User: One glutamate on this target lies against both of the binder's contacting helices. The target is the Immunity protein 30 domain-containing protein of Acetivibrio clariflavus, possibly just one domain of it, and the binder is a 94-residue minibinder.

Target: MDVNTYIKDLQKNKLLRTQEECEAFDNALEKLLNYQSKEILEDLFLVFDDSAKEEEVMFGLIHFLEDYEMNTYLNGLAKSLPKMLQNAKEWVLILNKRILNSEQYRNAYAEIIKVMEEQYKKLIINLMNEIKLDNPKKFESLVNDFISKIG

Starting binder: PSEEVKKMARKMKSALKLVFRKRLDHQFGIPAKEYLEAVKKPRRLLVKAEGGDPAAQLKFLRALRAVAEKYNLGEEKEAIIKRIDDLIAEVKAR

Backbone model:
């Protein structure tokens, strides 16, 4: 199987404008299920796009990425953030909210971010503050705890 | 298609998005394979249902209801299922 062919299929169809694009996107994810390697991880994160028309189809990619081992997923996300923020900020916010809602993932993410370069810490603190301000009832304590841990 | 058909199509699509936005607790735990299988059938049926055929609409709504019943939708589960049941009743009344 040519993994690069299916990565290109995801990229080509990521706007999910038609039923055909949605089916091609889902088919590519199904074909890649047996080949979830570290080498394609950044390519997968860069498939997210805020212009995508069908959220429920794009959520398939979220679940695909979350199938990865926890630290592999979290490191991949953190390292991909600068490029993802160019076109996929809303999806970045969704991914980070999902992490905040899981104590295990939240704590592992904090440990990973804590030792990263200052540029990554600044990006994540800004994102977490946006999450807090948008829904303080749900996220204020989680964000404050996370920020205190990344020091 | 008539404004009534377009309005029902929007209601059905909104219900689908509500189920899949709320279906998974968003805390990890649904394998990718399972998610992909669960979203595929209702989406295909919605395409057929948007044309206004009542039988196609019922087939879509019943498939969507089955997904909503099977998965943990949290506190909103009963409200989501009621919305689907209200749509089923609306289609049957026509």
């Amino acid at each position: 199987m040519d993994v690069n062919t299916y990565i290109k299929d995801l990229q080509k169809n990521k706007l999910l404008r038609t039923q055909e694009e949605c089916e091609a996107f889902d088919n590519a994810l199904e074909k890649l299920l047996n080949y979830q390697s570290k080498e394609i991880l950044e390519d997968l994160f860069l498939v997210f796009d805020d212009s995508a028309k069908e959220e429920e189809v794009m959520f398939g990619l979220i679940h695909f990425l979350e199938d990865y081992e926890m630290n592999t997923y979290l490191n991949g996300l953190a390292k991909s953030l600068p490029k993802m923020l160019q076109n996929a900020k809303e999806w970045v916010l969704i991914l980070n909210k999902r992490i905040l809602n899981s104590e295990q993932y939240r704590n592992a993410y904090a440990e990973i971010i804590k030792v990263m370069e200052e540029q990554y810490k600044k990006l994540i603190i800004n994102l977490m503050n946006e999450i807090k301000l948008d829904n303080p009832k749900k996220f204020e304590s989680l964000v404050n705890d996370f920020i205190s841990k990344i020091g | 298609p008539s404004e009534e058909v377009k309005k029902m199509a929007r209601k059905m699509k909104s219900a689908l998005k509500l189920v899949f936005r709320k279906r998974l607790d968003h805390q990890f735990g649904i394998p990718a394979k399972e998610y992909l299988e669960a979203v595929k059938k209702p989406r295909r049926l919605l395409v057929k249902a948007e044309g206004g055929d009542p039988a196609a609409q019922l087939k879509f709504l019943r498939a969507l209801r089955a997904v909503a019943e099977k998965y943990n939708l949290g506190e909103e589960k009963e409200a989501i299922i009621k919305r689907i049941d209200d749509l089923i009743a609306e289609v049957k009344a026509r």

How do they fit together?

Model: Every structure and effect here is a prediction, with no binding measurements behind it. That glutamate is the target's Glu56, within an acidic stretch. The binder's first helix runs past it, a loop reaches the target's His63 and Arg98, and the second helix returns toward the target's Gln19. Each step edits the reference, the best design so far.

User: What does L16F+R44D do?

Model: It is predicted to weaken binding greatly. In the first helix, Phe16 rests on target Glu56 as leucine does. In the second, Arg44 grazes target Gln19 and Glu23, whereas Asp44 makes no lasting contact, and neighbouring Arg43 loses its hydrogen bond to Gln19. Adding negative charge near an acidic surface may be costly.

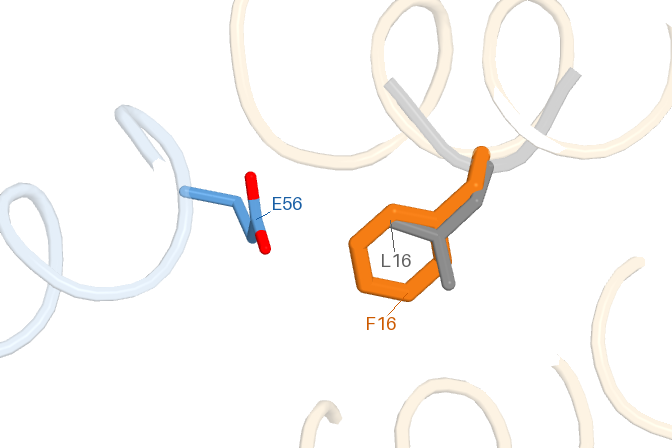
L16F beside target Glu56, with the old side chain gray, the new one orange and target residues blue. These views use one predicted model apiece and draw its polar contacts as dashes; the text goes by what most predictions agree on, which may be fewer bonds.

User: And K13N+R43Y?

Model: This ranks far lower. Lys13, in the first helix, forms a salt bridge with target Glu54. Arg43, in the second, pairs with target Glu54 and Glu56 and packs against Cys22 and Val57. Neither neutral replacement keeps a stable contact, and the binder docks differently.

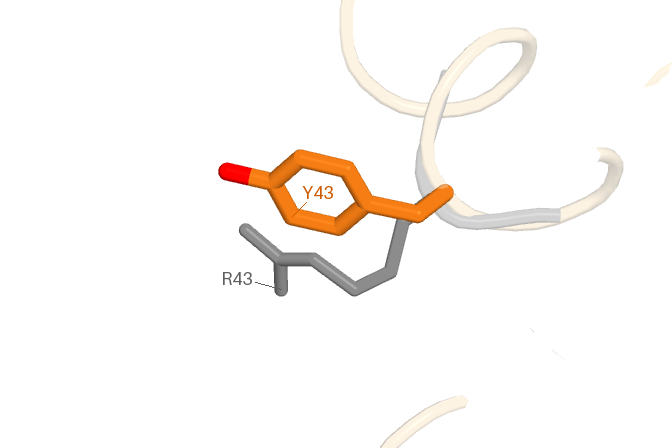
R43Y, with the old binder laid onto the new pose.

User: What about F20V+F28M?

Model: The pair underperforms in silico. Val20 still touches target Glu56 from the first helix. In the loop, Met28 keeps phenylalanine's contacts with target Glu66, Arg98 and Tyr105 but misses Ser102. Binder Arg43 also loses its bridge to target Glu54. The aromatic rings may simply fill these spaces better.

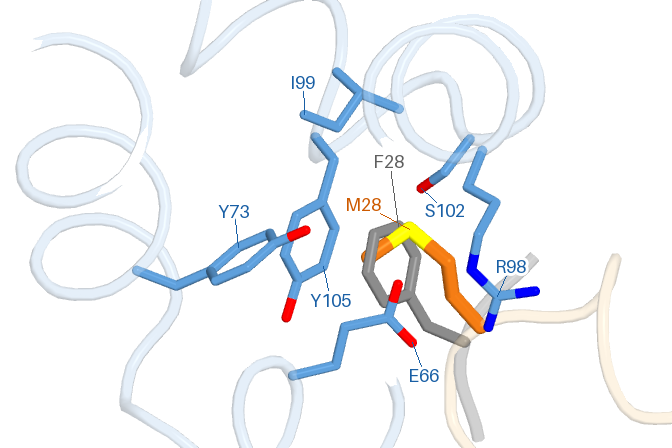
F28M among target Glu66, Arg98, Ser102 and Tyr105.

User: How does H26D+Y35H fare?

Model: By the model, it is much less likely to bind. Tyr35, in the second helix, lies on target Phe59, Gly60 and His63 and hydrogen-bonds to the Glu56 backbone. The shorter histidine holds none of this. The pose changes, with binder Asp26 touching target Ile94 where His26 has no regular partner.

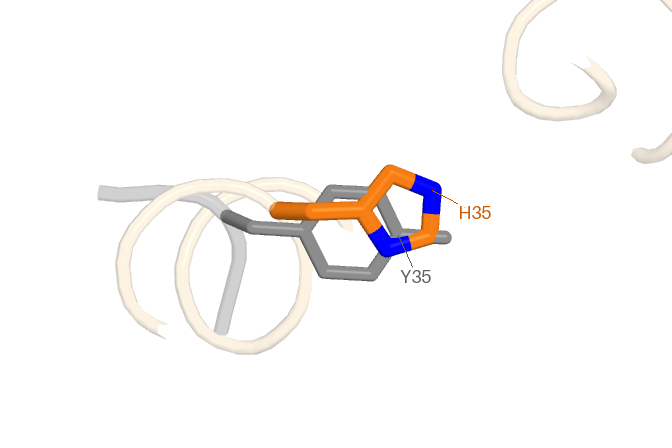
Y35H, with the old binder superimposed on the new pose.

User: Next is Y35R+R43H.

Model: It is far inferior by the score. Arg35 trades tyrosine's contacts for packing on target Phe64, and His43 keeps only target Val57, without the salt bridges. The binder's loop gains backbone hydrogen bonds to target Arg98 and Glu66 but loses one to His63.

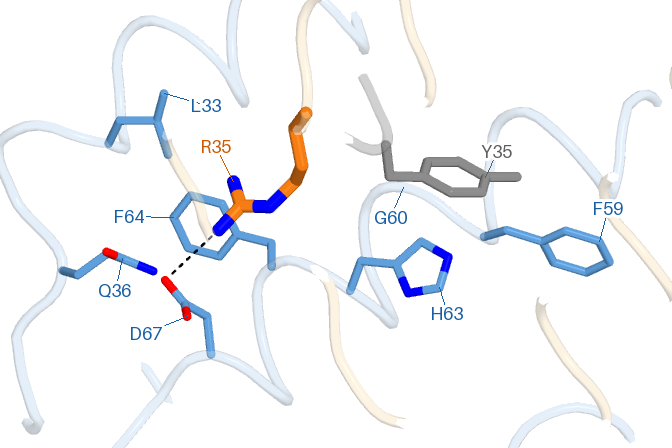
Y35R near target Phe59, Gly60, His63 and Phe64.

User: What happens with L36E+R43Y?

Model: The design ranks much lower. Leu36, in the second helix, packs against target Leu29 and Glu30, a spot where a negative charge probably fits poorly. Neither Glu36 nor Tyr43 engages the target steadily, and the binder settles elsewhere.

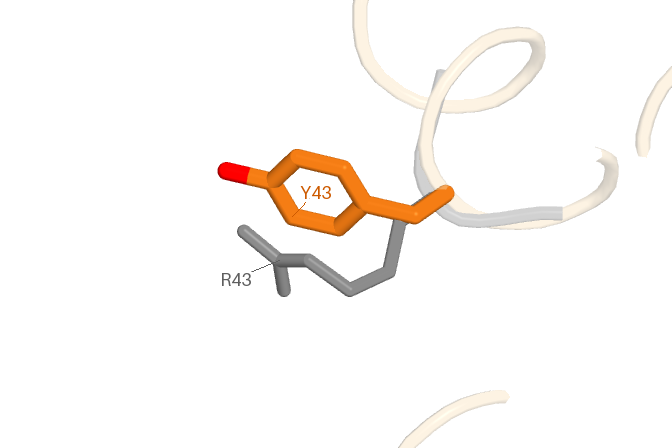
R43Y, with the earlier binder placed on the new pose.

User: And H26E+R43F?

Model: Binding is predicted to weaken. Glu26, in the first helix, only brushes target Arg98, while Phe43 keeps none of arginine's partners, plausibly because an uncharged ring cannot pair with glutamates. The pose shifts, and binder Phe28 stops packing on Arg98.

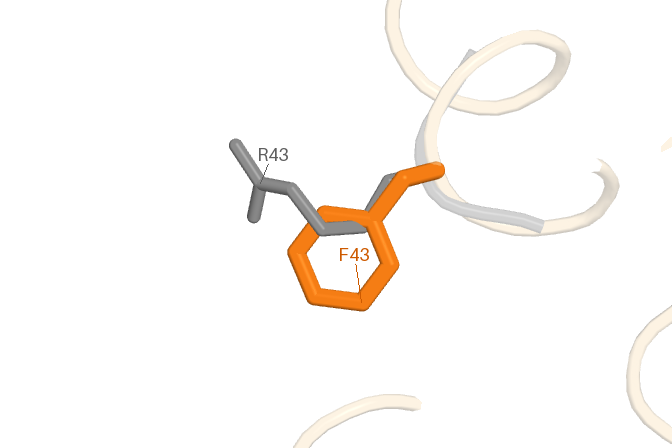
R43F, with the old binder overlaid on the new pose.

User: What comes of F20V+Y35F?

Model: It underperforms badly in silico. No reliable pose emerges, so the new contacts cannot be read. Phenylalanine lacks the hydroxyl that lets Tyr35 bond to the target's Glu56 backbone. That may matter, since Val20 also appears in the milder F20V+F28M result, but neither edit is tested alone.

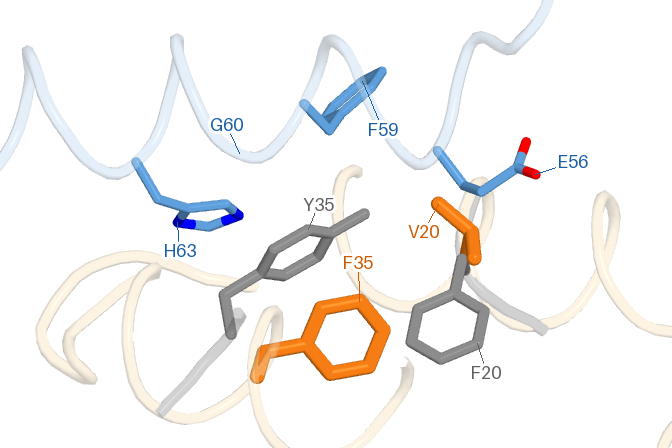
Y35F and F20V laid onto the earlier pose, near target Glu56, Phe59, Gly60 and His63.

User: How about F20S+R44I?

Model: This one is far less likely to bind, by the model, and its placement is uncertain too. Serine removes the ring resting on target Glu56, and isoleucine removes a positive charge near target Glu23. Either could contribute.

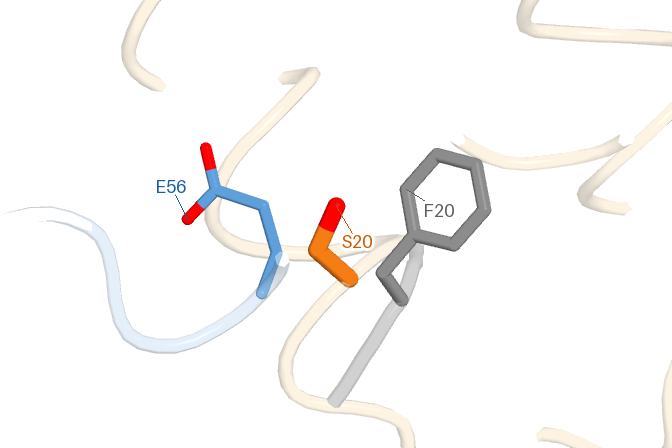
F20S next to target Glu56.

User: What does Q27K+K40R give?

Model: It ranks higher and becomes the reference. In the second helix, Lys40 pairs with target Glu30, while arginine's broader charged group reaches both Glu30 and Asp26. In the loop, Lys27 skims target Arg98 and Ser102, where glutamine has no settled contact. The added salt bridge is a plausible cause.

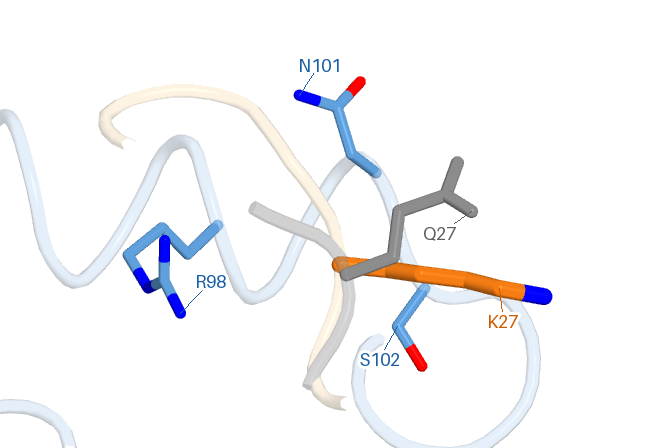
Q27K near target Arg98, Asn101 and Ser102.

User: And D25E+G29R?

Model: This outperforms the reference in silico, so both edits carry forward. Late in the first helix, Glu25 pairs with target Lys97 instead of aspartate's partner Lys138, keeping a backbone bond to Asn101. In the loop, Arg29 grazes target Glu66, which glycine leaves alone. Binder Arg40 adds a bridge to target Glu23, but Phe28 loses packing, so the source of the gain is unclear.

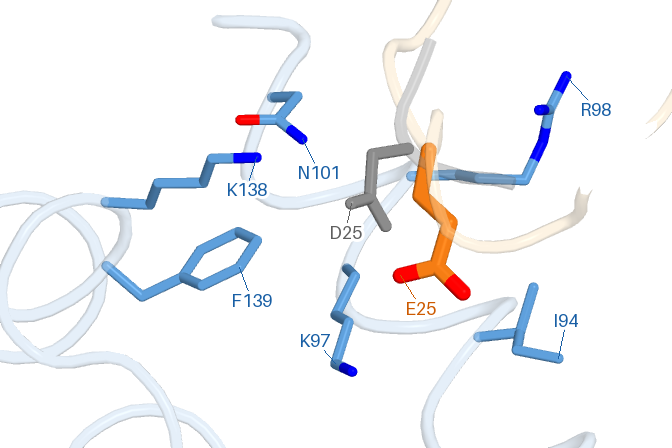
D25E among target Lys97, Arg98, Asn101 and Lys138.

User: What follows from P31R+R43N?

Model: A large weakening of binding is predicted. In the loop, Arg31 forms a salt bridge with target Asp67, which proline hardly reaches. Short, neutral Asn43, however, only skims target Gln19, Glu56 and Val57. The new bridge apparently cannot repay those lost.

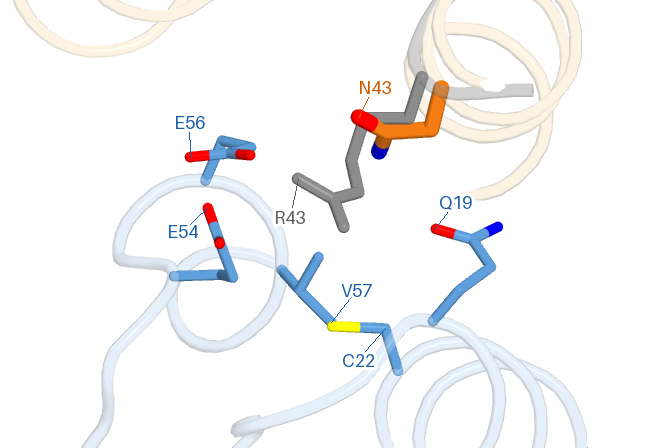
R43N facing target Gln19, Cys22, Glu54, Glu56 and Val57.

User: How does F28D+I30Y compare?

Model: By the score, it is inferior. Phe28 only brushes target Arg98 in this reference, and Asp28 just skims Arg98 and His63. Tyr30 keeps the loop's backbone bond to His63 but loses isoleucine's packing against it, which may explain part of the drop.

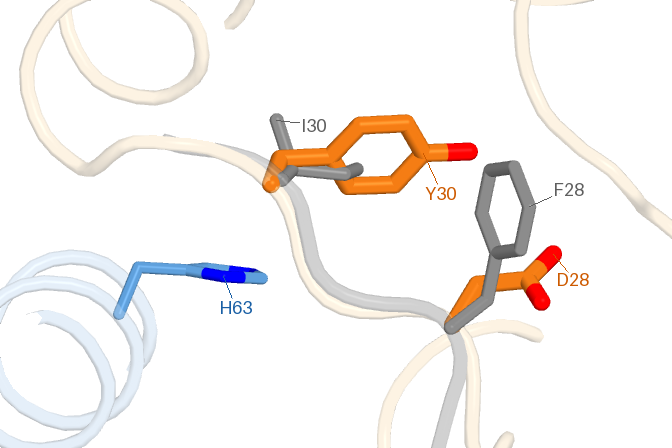
I30Y and F28D by target His63.

User: What about K13I+A32F?

Model: It ranks far lower. Early in the second helix, Phe32 keeps alanine's contacts with target His63, Phe64 and Asp67 and adds Leu29, Leu33 and Gly60. Ile13 gives up the bridge to target Glu54. Either that loss or crowding by the ring could outweigh the extra packing.

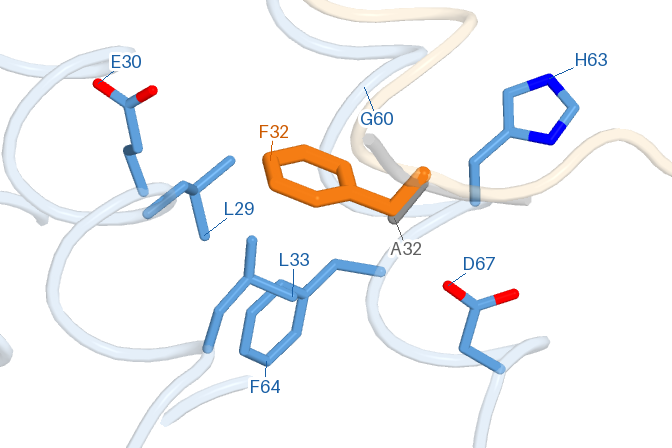
A32F among target Leu29, Leu33, Gly60, His63 and Phe64.

User: And R23I+K27V?

Model: The pair is predicted to strengthen binding, making a new reference. Position 23, in the first helix, has no steady target contact before or after. Val27 exchanges lysine's packing on target Ser102 for a backbone bond to Arg98. Binder Phe20 now reaches target Phe59, and binder Leu24 reaches Ile62 and Arg98. Shedding positive charge near Arg98 may let this segment settle closer.

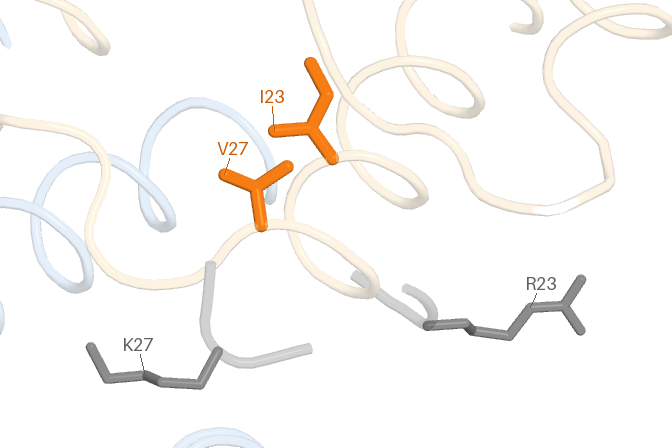
K27V and R23I, with the old binder laid onto the new pose.

User: What does F28Y+A32N do?

Model: It underperforms by a wide margin in silico. In this reference Phe28 again packs on target Glu66, Arg98, Ser102 and Tyr105, whereas Tyr28 makes only a backbone bond to Arg98. Asn32 swaps alanine's target partners, Phe64 and Asp67, for His63 and Glu66. The pose differs, perhaps because both spots suit nonpolar groups.

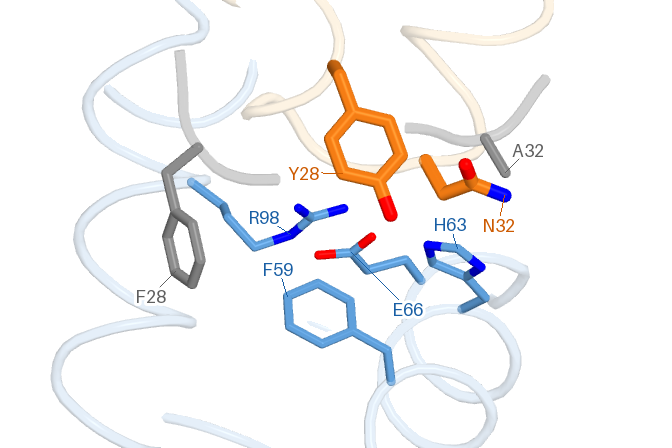
A32N and F28Y near target Phe59, His63, Glu66 and Arg98, with the old binder laid onto the new pose.

User: And V39N+R43D?

Model: The model finds it much less likely to bind. In the second helix, Asn39 loses valine's packing on target Glu56. Asp43 replaces arginine's salt bridges with a negative charge near target Asp26, probably repelling it. Binder Leu16 and Phe20 also come off Glu56.

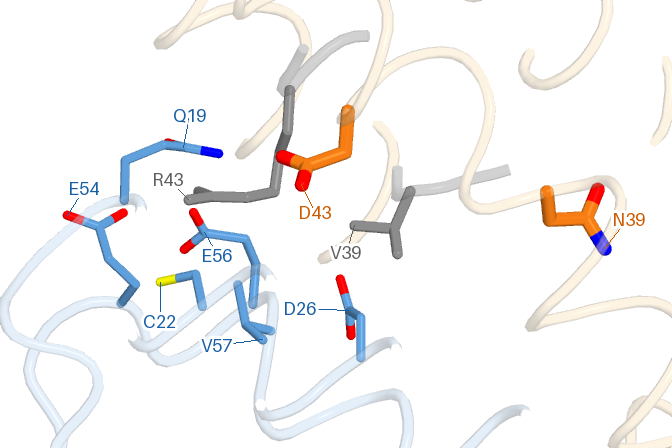
R43D and V39N near target Gln19, Asp26, Glu54 and Glu56.

User: Which design is best overall, and what does this target want?

Model: The best carries R23I+D25E+Q27V+G29R+K40R. It ranks far higher than the start, with a confidently predicted interface.

Final binder: PSEEVKKMARKMKSALKLVFRKILEHVFRIPAKEYLEAVRKPRRLLVKAEGGDPAAQLKFLRALRAVAEKYNLGEEKEAIIKRIDDLIAEVKAR

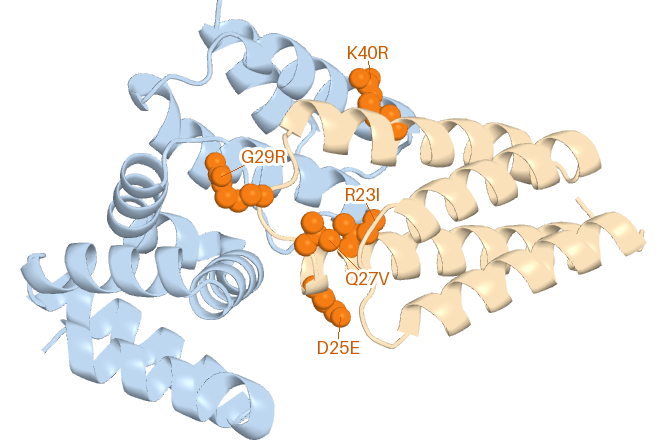
The final complex, with the target pale blue, the binder pale orange and the changed side chains as orange spheres.

The predictions favor positive side chains facing the target's acidic patches: binder Lys13, Lys17 and Arg43 at Glu54 and Glu56, and binder Arg40 and Arg44 toward Glu23, with Arg40 also reaching Asp26 and Glu30. They favor tyrosine at binder position 35, supplying both a ring and a hydrogen bond, supported by nonpolar Phe20, Leu24, Leu36 and Val39. Around the loop they favor Val27, Phe28, Arg29, Ile30 and a small Ala32, fitted along target His63, Glu66 and Arg98.

They disfavor replacing binder Arg43, Tyr35 or Lys13, shrinking Phe20, and putting acids on the second helix's contact face. Because all edits come in pairs, each single-position preference remains an inference.